A binder for a protein surface that mixes nonpolar and charged side chains must shield the former from water without stranding the latter. Here the surface belonged to an N-acetyltransferase domain-containing protein, and the binder was an 89-residue miniprotein.

Target sequence: MTGLSFRTAVAADLPRVVALIADDAIARSRTGEVGPPHEAAFASIDADPHNELVVVELDGEVVGTMQLTVIPGISRNGASRLLVEAVRVDRRLRGQGVGRAMMAWAHAWGVARGCTLAQLTSDKQRADAHRFYRSIGYEQSHEGFKRPLPPR

Starting binder sequence: SKEEERRIAPFLVALEFLAVAMEKALKEGISKEEEEQWKRDAELLAVIYFPDPKEKEKFIKIAEEVADFLKKGGTAEEGMKKAREKAKQ

Predicted starting complex, target first:
């Protein structure tokens, strides 16, 4: 597969990014509904030098997205961590190496910014995703805990 | 040099990714399909990172040498040490 390219998302990408994140039914719609919360989140990401919303294009069409964050830390001898989130590939292109290329690109992105560790979380029920991440060197060494916080 | 090391850093990160993936697949009993996918991944990373055909060919050659080293029982860490030296040439 040739013609993949990576770039920072722009506001015009939001409908496509939201569609890619929404679920496995993405193939029925290439655009998602964008509202004020998405616009505010994008503005915050765009303004944050430690954060990047990335899109991957194939022949000019956005076919994948991920969000990358540099997390400075005191633990681990002051090492910065790369957090990889919301990795999504267009359903029609799955199994063709796009996800692997995205992760390799994410690792290069993090190394360039001083990260020495990459981390992510995956839903406990996603055995296919767990197998994928293990196949590229991730260890399932920790537990994830999530809790809602009250609204503002 | 510092400039050469900065120049080869994306090369080495992409190679390390491929080396770790091959090492993991070998430990679990690599299939023909997994090996073919690995070769496709190497080609894809080469195209993404190296528009110069000469650098692209160099990347793929080194990646295959690392894979052969791993198939003979080497580790990804050892293979990457050898690859770093070749990347500087």
């Amino acid at each position: 597969m040739t013609g993949l390219s990576f770039r920072t998302a722009v506001a015009a990408d939001l409908p496509r990014v939201v569609a890619l994140i929404a679920d496995d039914a993405i193939a029925r719609s290439r655009t998602g509904e964008v509202g004020p919360p998405h616009e505010a989140a994008f503005a915050s990401i765009d303004a944050d030098p430690h954060n990047e919303l990335v899109v991957v294009e194939l022949d000019g069409e956005v076919v994948g997205t991920m969000q990358l964050t540099v997390i400075p830390g005191i633990s681990r001898n002051g090492a910065s961590r790369l957090l990889v989130e919301a990795v999504r590939v267009d359903r029609r292109l799955r199994g063709q190496g796009v996800g692997r290329a995205m992760m390799a690109w994410a690792h290069a992105w993090g190394v360039a910014r001083g990260c020495t560790l990459a981390q992510l979380t995956s839903d406990k029920q996603r055995a296919d995703a767990h197998r994928f991440y293990r196949s590229i060197g991730y260890e399932q060494s920790h537990e994830g805990f999530k809790r809602p916080l009250p609204p503002r | 040099s510092k400039e050469e090391e900065r120049r080869i850093a994306p090369f080495l990160v992409a190679l390390e990714f491929l080396a770790v993936a091959m090492e993991k697949a070998l430990k679990e009993g690599i299939s023909k399909e997994e090996e073919e996918q690995w070769k496709r991944d190497a080609e894809l990373l080469a195209v993404i990172y190296f528009p110069d055909p000469k650098e692209k060919e160099k990347f793929i050659k080194i990646a295959e040498e690392v894979a052969d080293f791993l198939k003979k029982g080497g580790t990804a860490e050892e293979g990457m040490k050898k690859a770093r030296e070749k990347a500087k040439q």

All structures and effects on binding described here came from computer prediction, not from experiment.

At the start, the binder's first helix presented Val13, Phe17 and Lys24, and its second presented Asp41, Leu44, Leu45, Ile48 and Tyr49. They met a largely helical site comprising the target's Arg100 to Val111, the region around Ser135, and residues near the amino terminus. Each trial modified the current lead, the best design up to that point.

## Trial 1: Position 49

The first replacement put leucine in place of the binder's Tyr49, which lay against the target's Trp105. It left a weaker predicted binder and was dropped. No reliable binding pose emerged, perhaps because leucine could not match an aromatic ring's broad contact with tryptophan.

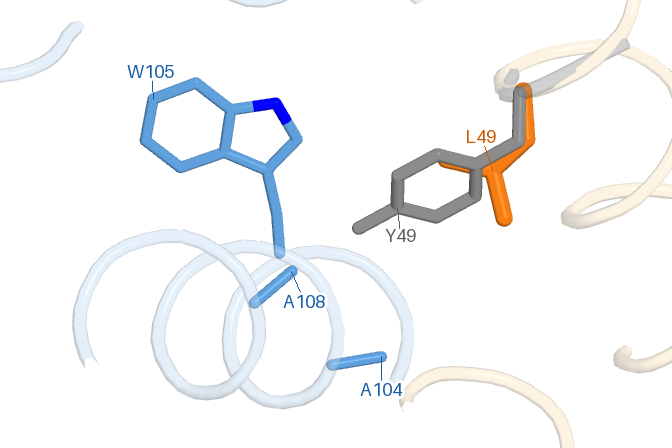
Leucine (orange) in place of Tyr49 (gray), overlaid on the earlier pose, with the target's Ala104, Trp105 and Ala108 (blue). Throughout, dashed lines are the polar contacts of just the one model drawn; some don't hold up in repeat predictions, and the text doesn't count them.

## Trial 2: Position 24

Histidine was tried in place of Lys24, which rested on the target's Ser135 and Gly137. The variant was predicted to bind more tightly and became the current lead. His24 packed against Arg134 and Ser135 and hydrogen-bonded to the Arg134 backbone. Its compact ring probably held a polar group in position better than flexible lysine had.

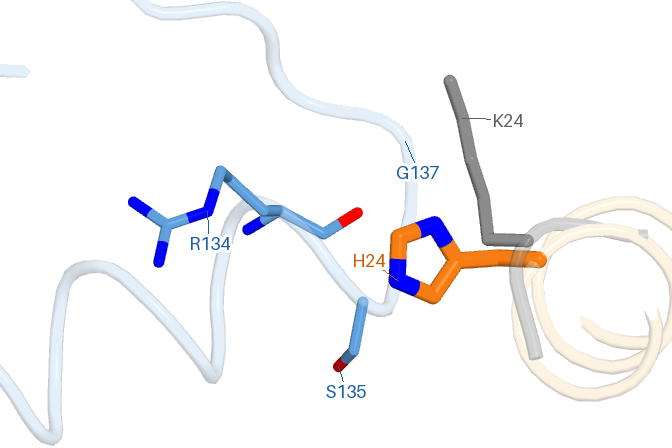
Histidine in place of Lys24, with the target's Arg134, Ser135 and Gly137.

## Trial 3: Positions 17 and 21

This trial combined leucine in place of Phe17 with serine in place of Ala21. Phe17 contacted the target's Arg100, Met103, Ala104, His107 and Ile136, while Ala21 grazed Ser135. Judged against the current lead, the pair diminished predicted binding and was discarded. Leu17 no longer reached Arg100 or His107, and Ser21 made only glancing contacts. Lost ring surface was a plausible cause, although serine may have contributed.

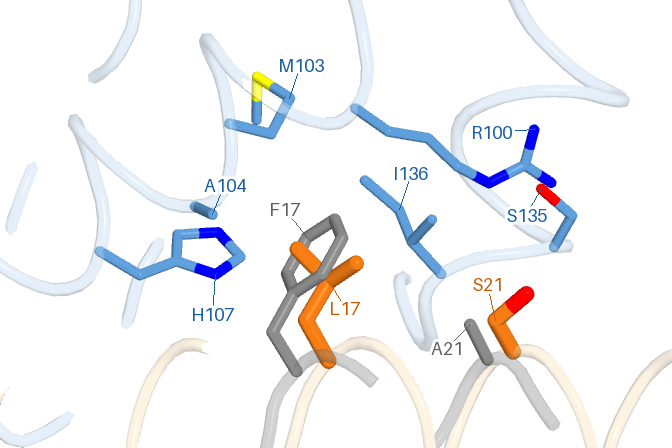
Leucine in place of Phe17 and serine in place of Ala21, with the target's Arg100, Met103, His107 and Ser135.

## Trial 4: Positions 21, 47 and 48

Tyrosine went in place of Ala21, glutamine in place of Val47, and glutamate in place of Ile48. Val47 had no steady partner, whereas Ile48 touched the target's Leu4 and Phe6. Predicted affinity fell sharply, and the lead stood. No dependable pose remained. A charge against nonpolar residues or crowding at position 21 could each have been responsible.

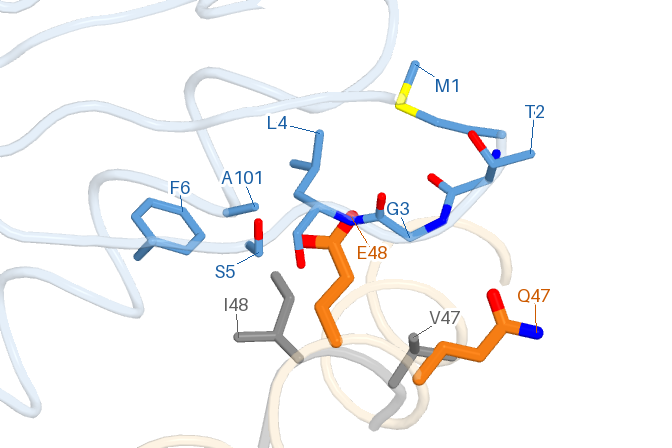
Glutamate in place of Ile48 and glutamine in place of Val47, overlaid on the earlier pose near the target's Leu4 and Phe6.

## Trial 5: Position 37

Glutamate was put in place of Gln37, which brushed the target's Gly95, Gln96 and Arg100. This left an about equally good predicted binder and was not kept. Glu37 formed a salt bridge with Arg100, but the binder's Asp41 already paired with that arginine, so another acid may have added little.

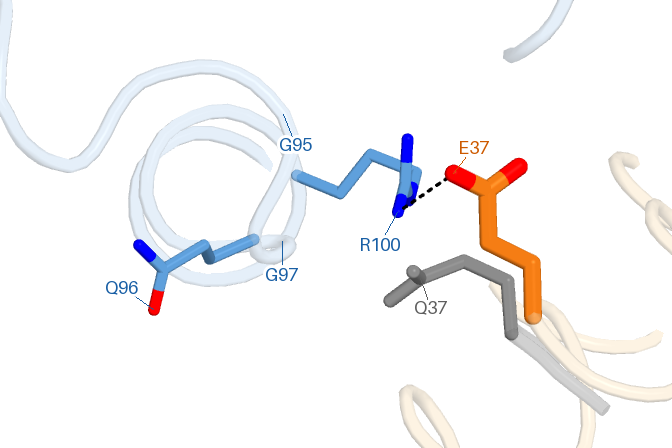
Glutamate in place of Gln37, with the target's Gly95, Gln96 and Arg100.

## Trial 6: Positions 17 and 21

Leucine in place of Phe17, whose ring spanned the target's Met103, His107 and Ile136, was paired with glutamate in place of Ala21, near Ser135. The variant was predicted to bind far more loosely and was set aside. It had no credible pose. Because the same leucine had cost less alongside serine, glutamate's size or charge probably added to the damage.

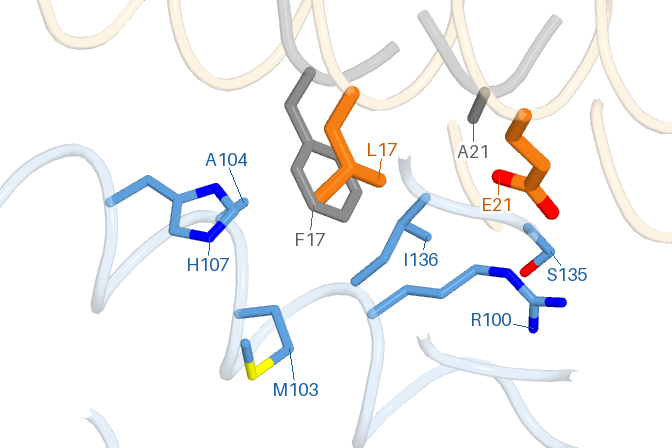
Leucine in place of Phe17 and glutamate in place of Ala21, with the target's Met103, His107, Ser135 and Ile136.

## Trial 7: Positions 44, 45 and 49

The second helix received isoleucine in place of Leu44, proline in place of Leu45, and leucine in place of Tyr49. The original leucines covered the target's Leu4, Ala101 and Ala104. In the current lead, Tyr49 touched Trp105 and Ala108 and hydrogen-bonded to the Ala104 backbone. Together the replacements greatly diminished predicted binding and were rejected. The pose became uncertain. Proline tends to break helices, but Leu49 had also been unfavorable alone.

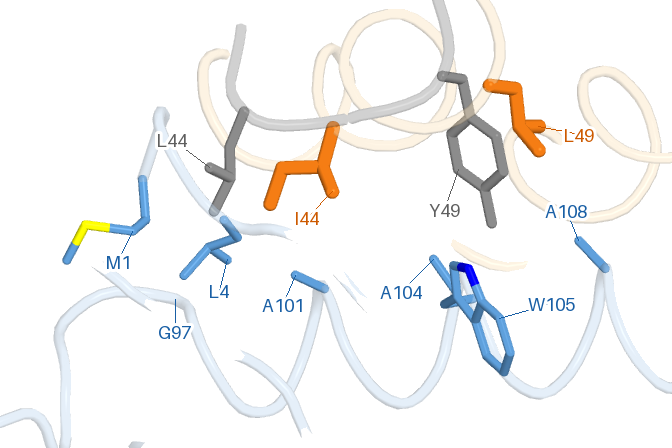
Isoleucine in place of Leu44 and leucine in place of Tyr49, with the target's Leu4, Ala101, Ala104 and Trp105.

## Trial 8: Positions 17, 37 and 48

Valine was introduced in place of both Phe17 and Ile48, with leucine in place of Gln37. Phe17 and Ile48 covered the target's patches around Met103 and Phe6, respectively, and Gln37 skimmed Arg100. Predicted affinity weakened greatly, so the lead was unchanged. No reliable pose was found, possibly because the shorter valines left both patches underfilled.

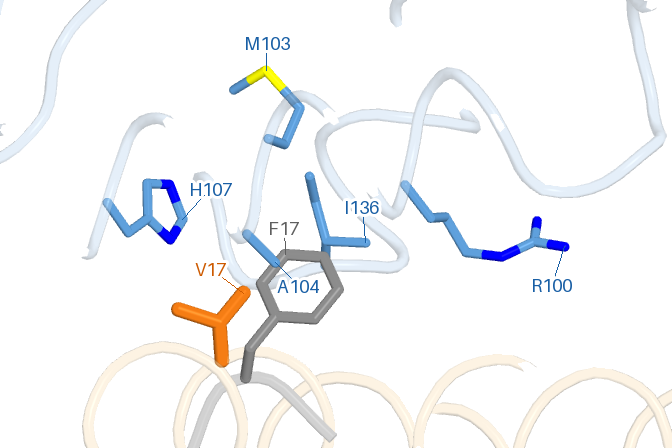
Valine in place of Phe17, overlaid on the earlier pose, with the target's Arg100, Met103, His107 and Ile136.

## Trial 9: Positions 9, 31 and 37

This variant carried glutamine in place of Ala9, threonine in place of Ser31, and glutamate in place of Gln37. Of the old residues, only Gln37 consistently approached the target, lightly touching Arg100 and its neighbors. The result was a stronger predicted binder, which became the current lead.

Gln9 reached the target's Val111, Glu37 paired with Arg100, and Thr31, in a loop, made no steady contact. The binder's Tyr49 lost its hydrogen bond. Since Glu37 alone had been neutral, the added reach at position 9 may have mattered, though it was not isolated.

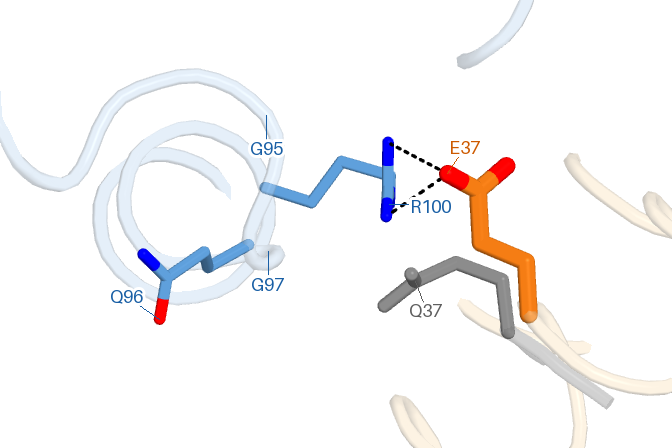
Glutamate in place of Gln37, with the target's Gly95, Gln96, Gly97 and Arg100.

## Trial 10: Positions 10 and 49

Leucine was tried in place of Pro10, which had no steady partner, and phenylalanine in place of Tyr49, which lay on the target's Trp105. The variant was predicted to bind far more tightly and became the current lead.

Phe49 packed against Ala104, Trp105 and Ala108, while Leu10 just reached Ala108. Removing the hydroxyl may have let the ring settle into this nonpolar patch, and removing proline may have steadied the first helix. Their contributions could not be separated.

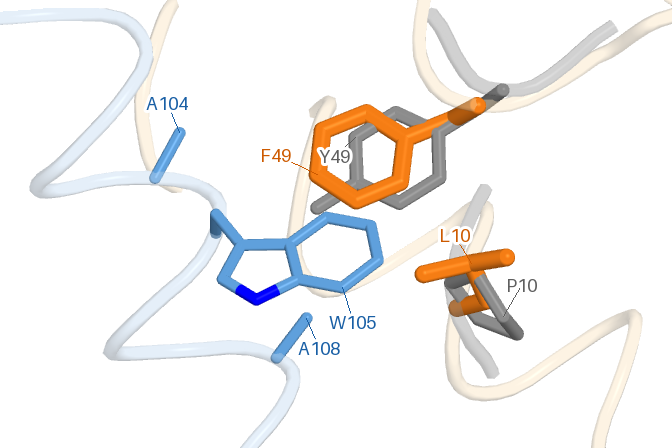
Phenylalanine in place of Tyr49 and leucine in place of Pro10, with the target's Ala104, Trp105 and Ala108.

## Trial 11: Position 21

Arginine went in place of Ala21, which grazed the target's Ser135. Relative to the current lead, it greatly diminished predicted binding and was dropped. No trustworthy pose remained. Limited space would fit every variant tried here, and repulsion from the target's Arg100 may have added to the cost.

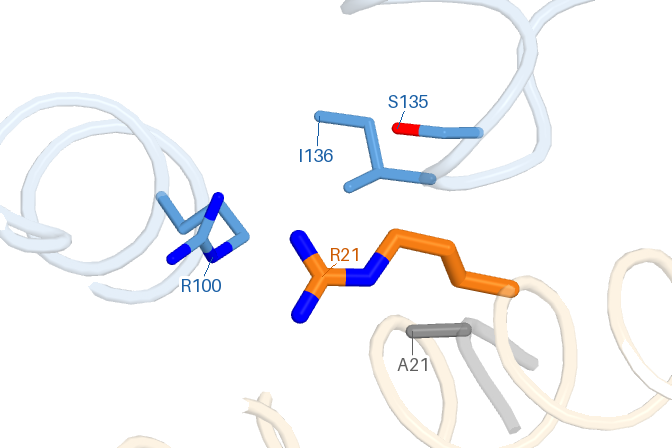
Arginine in place of Ala21, overlaid on the earlier pose, with the target's Arg100, Ser135 and Ile136.

## Trial 12: Position 17

Leucine in place of Phe17, which lay among the target's Arg100, Met103, Ala104, His107 and Ile136, was now tested alone. Predicted affinity dropped steeply, and phenylalanine was retained. Leu17 kept most of these partners but lost His107. Elsewhere, the binder's Glu37 lost its salt bridge and Phe49 lost Ala108, suggesting that the ring at position 17 helped seat both helices.

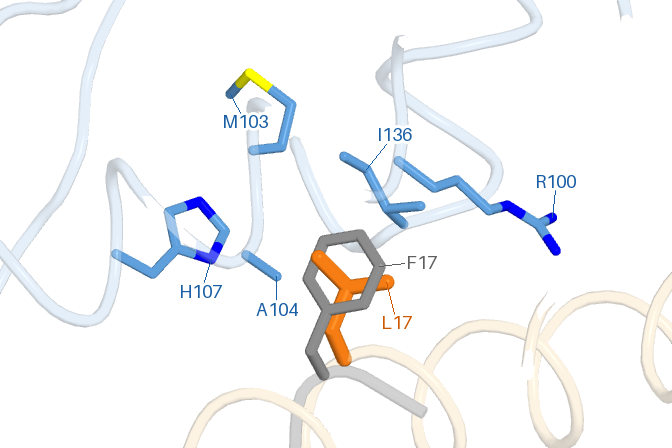
Leucine in place of Phe17, with the target's Arg100, Met103, Ala104, His107 and Ile136.

## Trial 13: Positions 9 and 24

Glutamate was put in place of Gln9, which touched the target's Val111, and glutamine in place of His24, which hydrogen-bonded to the Arg134 backbone. The pair left a much weaker predicted binder and was discarded. No convincing pose emerged. Either a charge beside valine or the loss of histidine's ring could have been to blame.

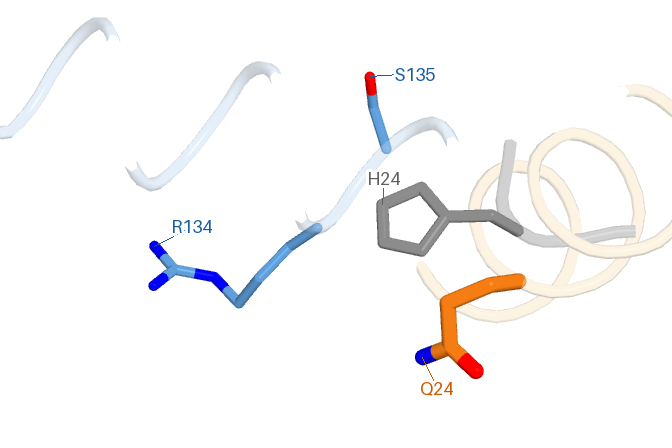
Glutamine in place of His24, overlaid on the earlier pose, with the target's Arg134 and Ser135.

## Trial 14: Positions 37 and 41

Proline in place of Glu37 and asparagine in place of Asp41 altered both residues that formed salt bridges with the target's Arg100. The variant was predicted to bind far more loosely and was not kept. Its pose was unreliable. Arg100 had probably been left without a countercharge, although proline could also have distorted the helix.

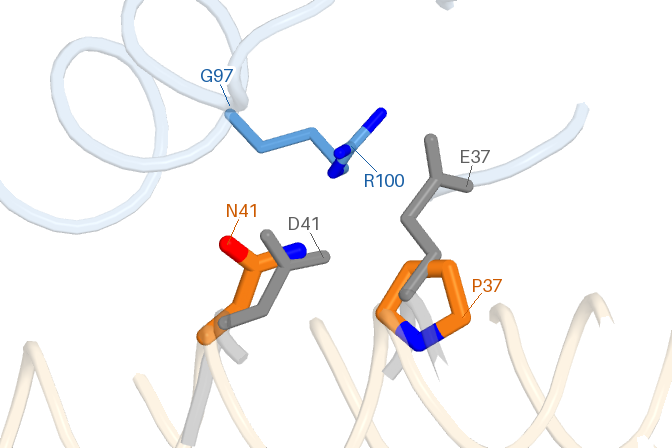
Asparagine in place of Asp41 and proline in place of Glu37, overlaid on the earlier pose, with the target's Gly97 and Arg100.

## Trial 15: Positions 9, 24 and 49

This trial put glutamate in place of Gln9, lysine in place of His24, and tyrosine in place of Phe49. The old residues contacted the target around Val111, Arg134 and Trp105, respectively. Against the current lead, predicted binding was greatly diminished, and the variant was rejected.

The pose shifted. Glu9 and Lys24 had no steady partners, Tyr49 only brushed Ala104, and the binder's Phe17 lost Arg100 and Met103. Lysine and tyrosine had held a pose in the starting design, so glutamate, or the combination, may have caused the shift.

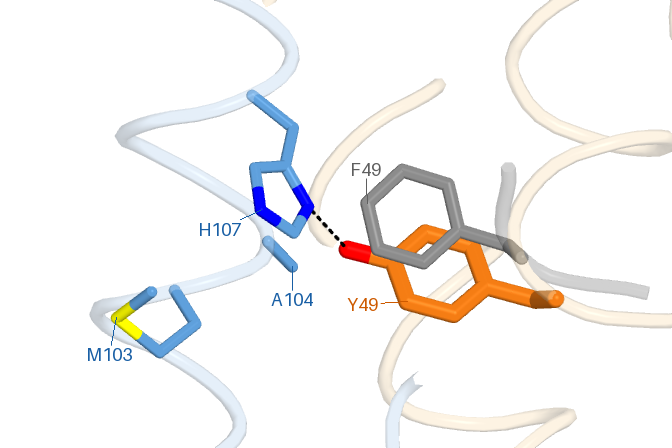
Tyrosine in place of Phe49, with the old binder overlaid on the new pose beside the target's Met103, Ala104 and His107.

## Trial 16: Position 9

Methionine was tried in place of Gln9, which rested on the target's Val111. Predicted affinity was essentially unchanged, and glutamine stayed. Met9 touched Ala112 as well as Val111, without evident benefit. Either long, uncharged side chain appeared adequate.

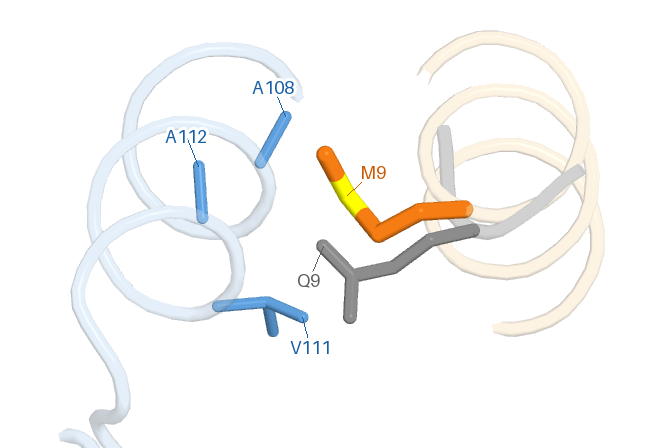
Methionine in place of Gln9, with the target's Ala108, Val111 and Ala112.

## The final design

The best design came from trial 10 and differed from the start by Gln9, Leu10, His24, Thr31, Glu37 and Phe49. It had a confidently modelled interface and was predicted to bind far better than the starting design.

Final binder sequence: SKEEERRIQLFLVALEFLAVAMEHALKEGITKEEEEEWKRDAELLAVIFFPDPKEKEKFIKIAEEVADFLKKGGTAEEGMKKAREKAKQ

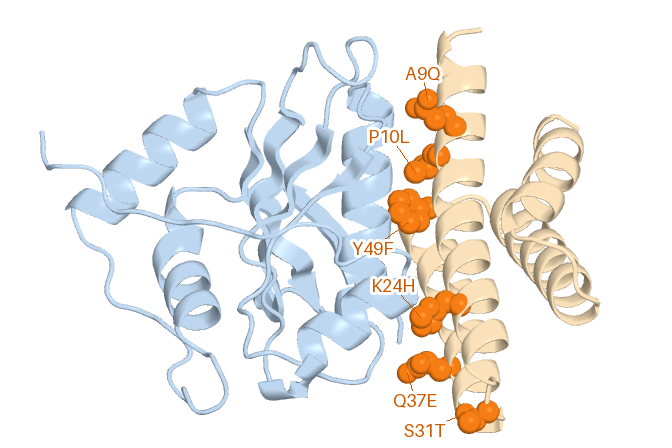
The final complex, with the target pale blue, the binder pale orange, and side chains that differ from the start as orange spheres.

## What the target wants

The predictions favored a nonpolar center built around aromatic rings: the binder's Phe17 against the target's Met103, His107 and Ile136, and Phe49 against Ala104, Trp105 and Ala108. The binder's aliphatic Val13, Leu44, Leu45 and Ile48 completed this surface, though none was varied alone.

At the margins, the predictions favored His24 for the backbone of the target's Arg134, acidic side chains at binder positions 41 and perhaps 37 for Arg100, and glutamine or methionine at position 9 for Val111.

They argued against leucine at binder positions 17 or 49 and against enlarging Ala21. On evidence from combined replacements only, they also disfavored glutamate at positions 9 or 48 and proline within the contacting helices.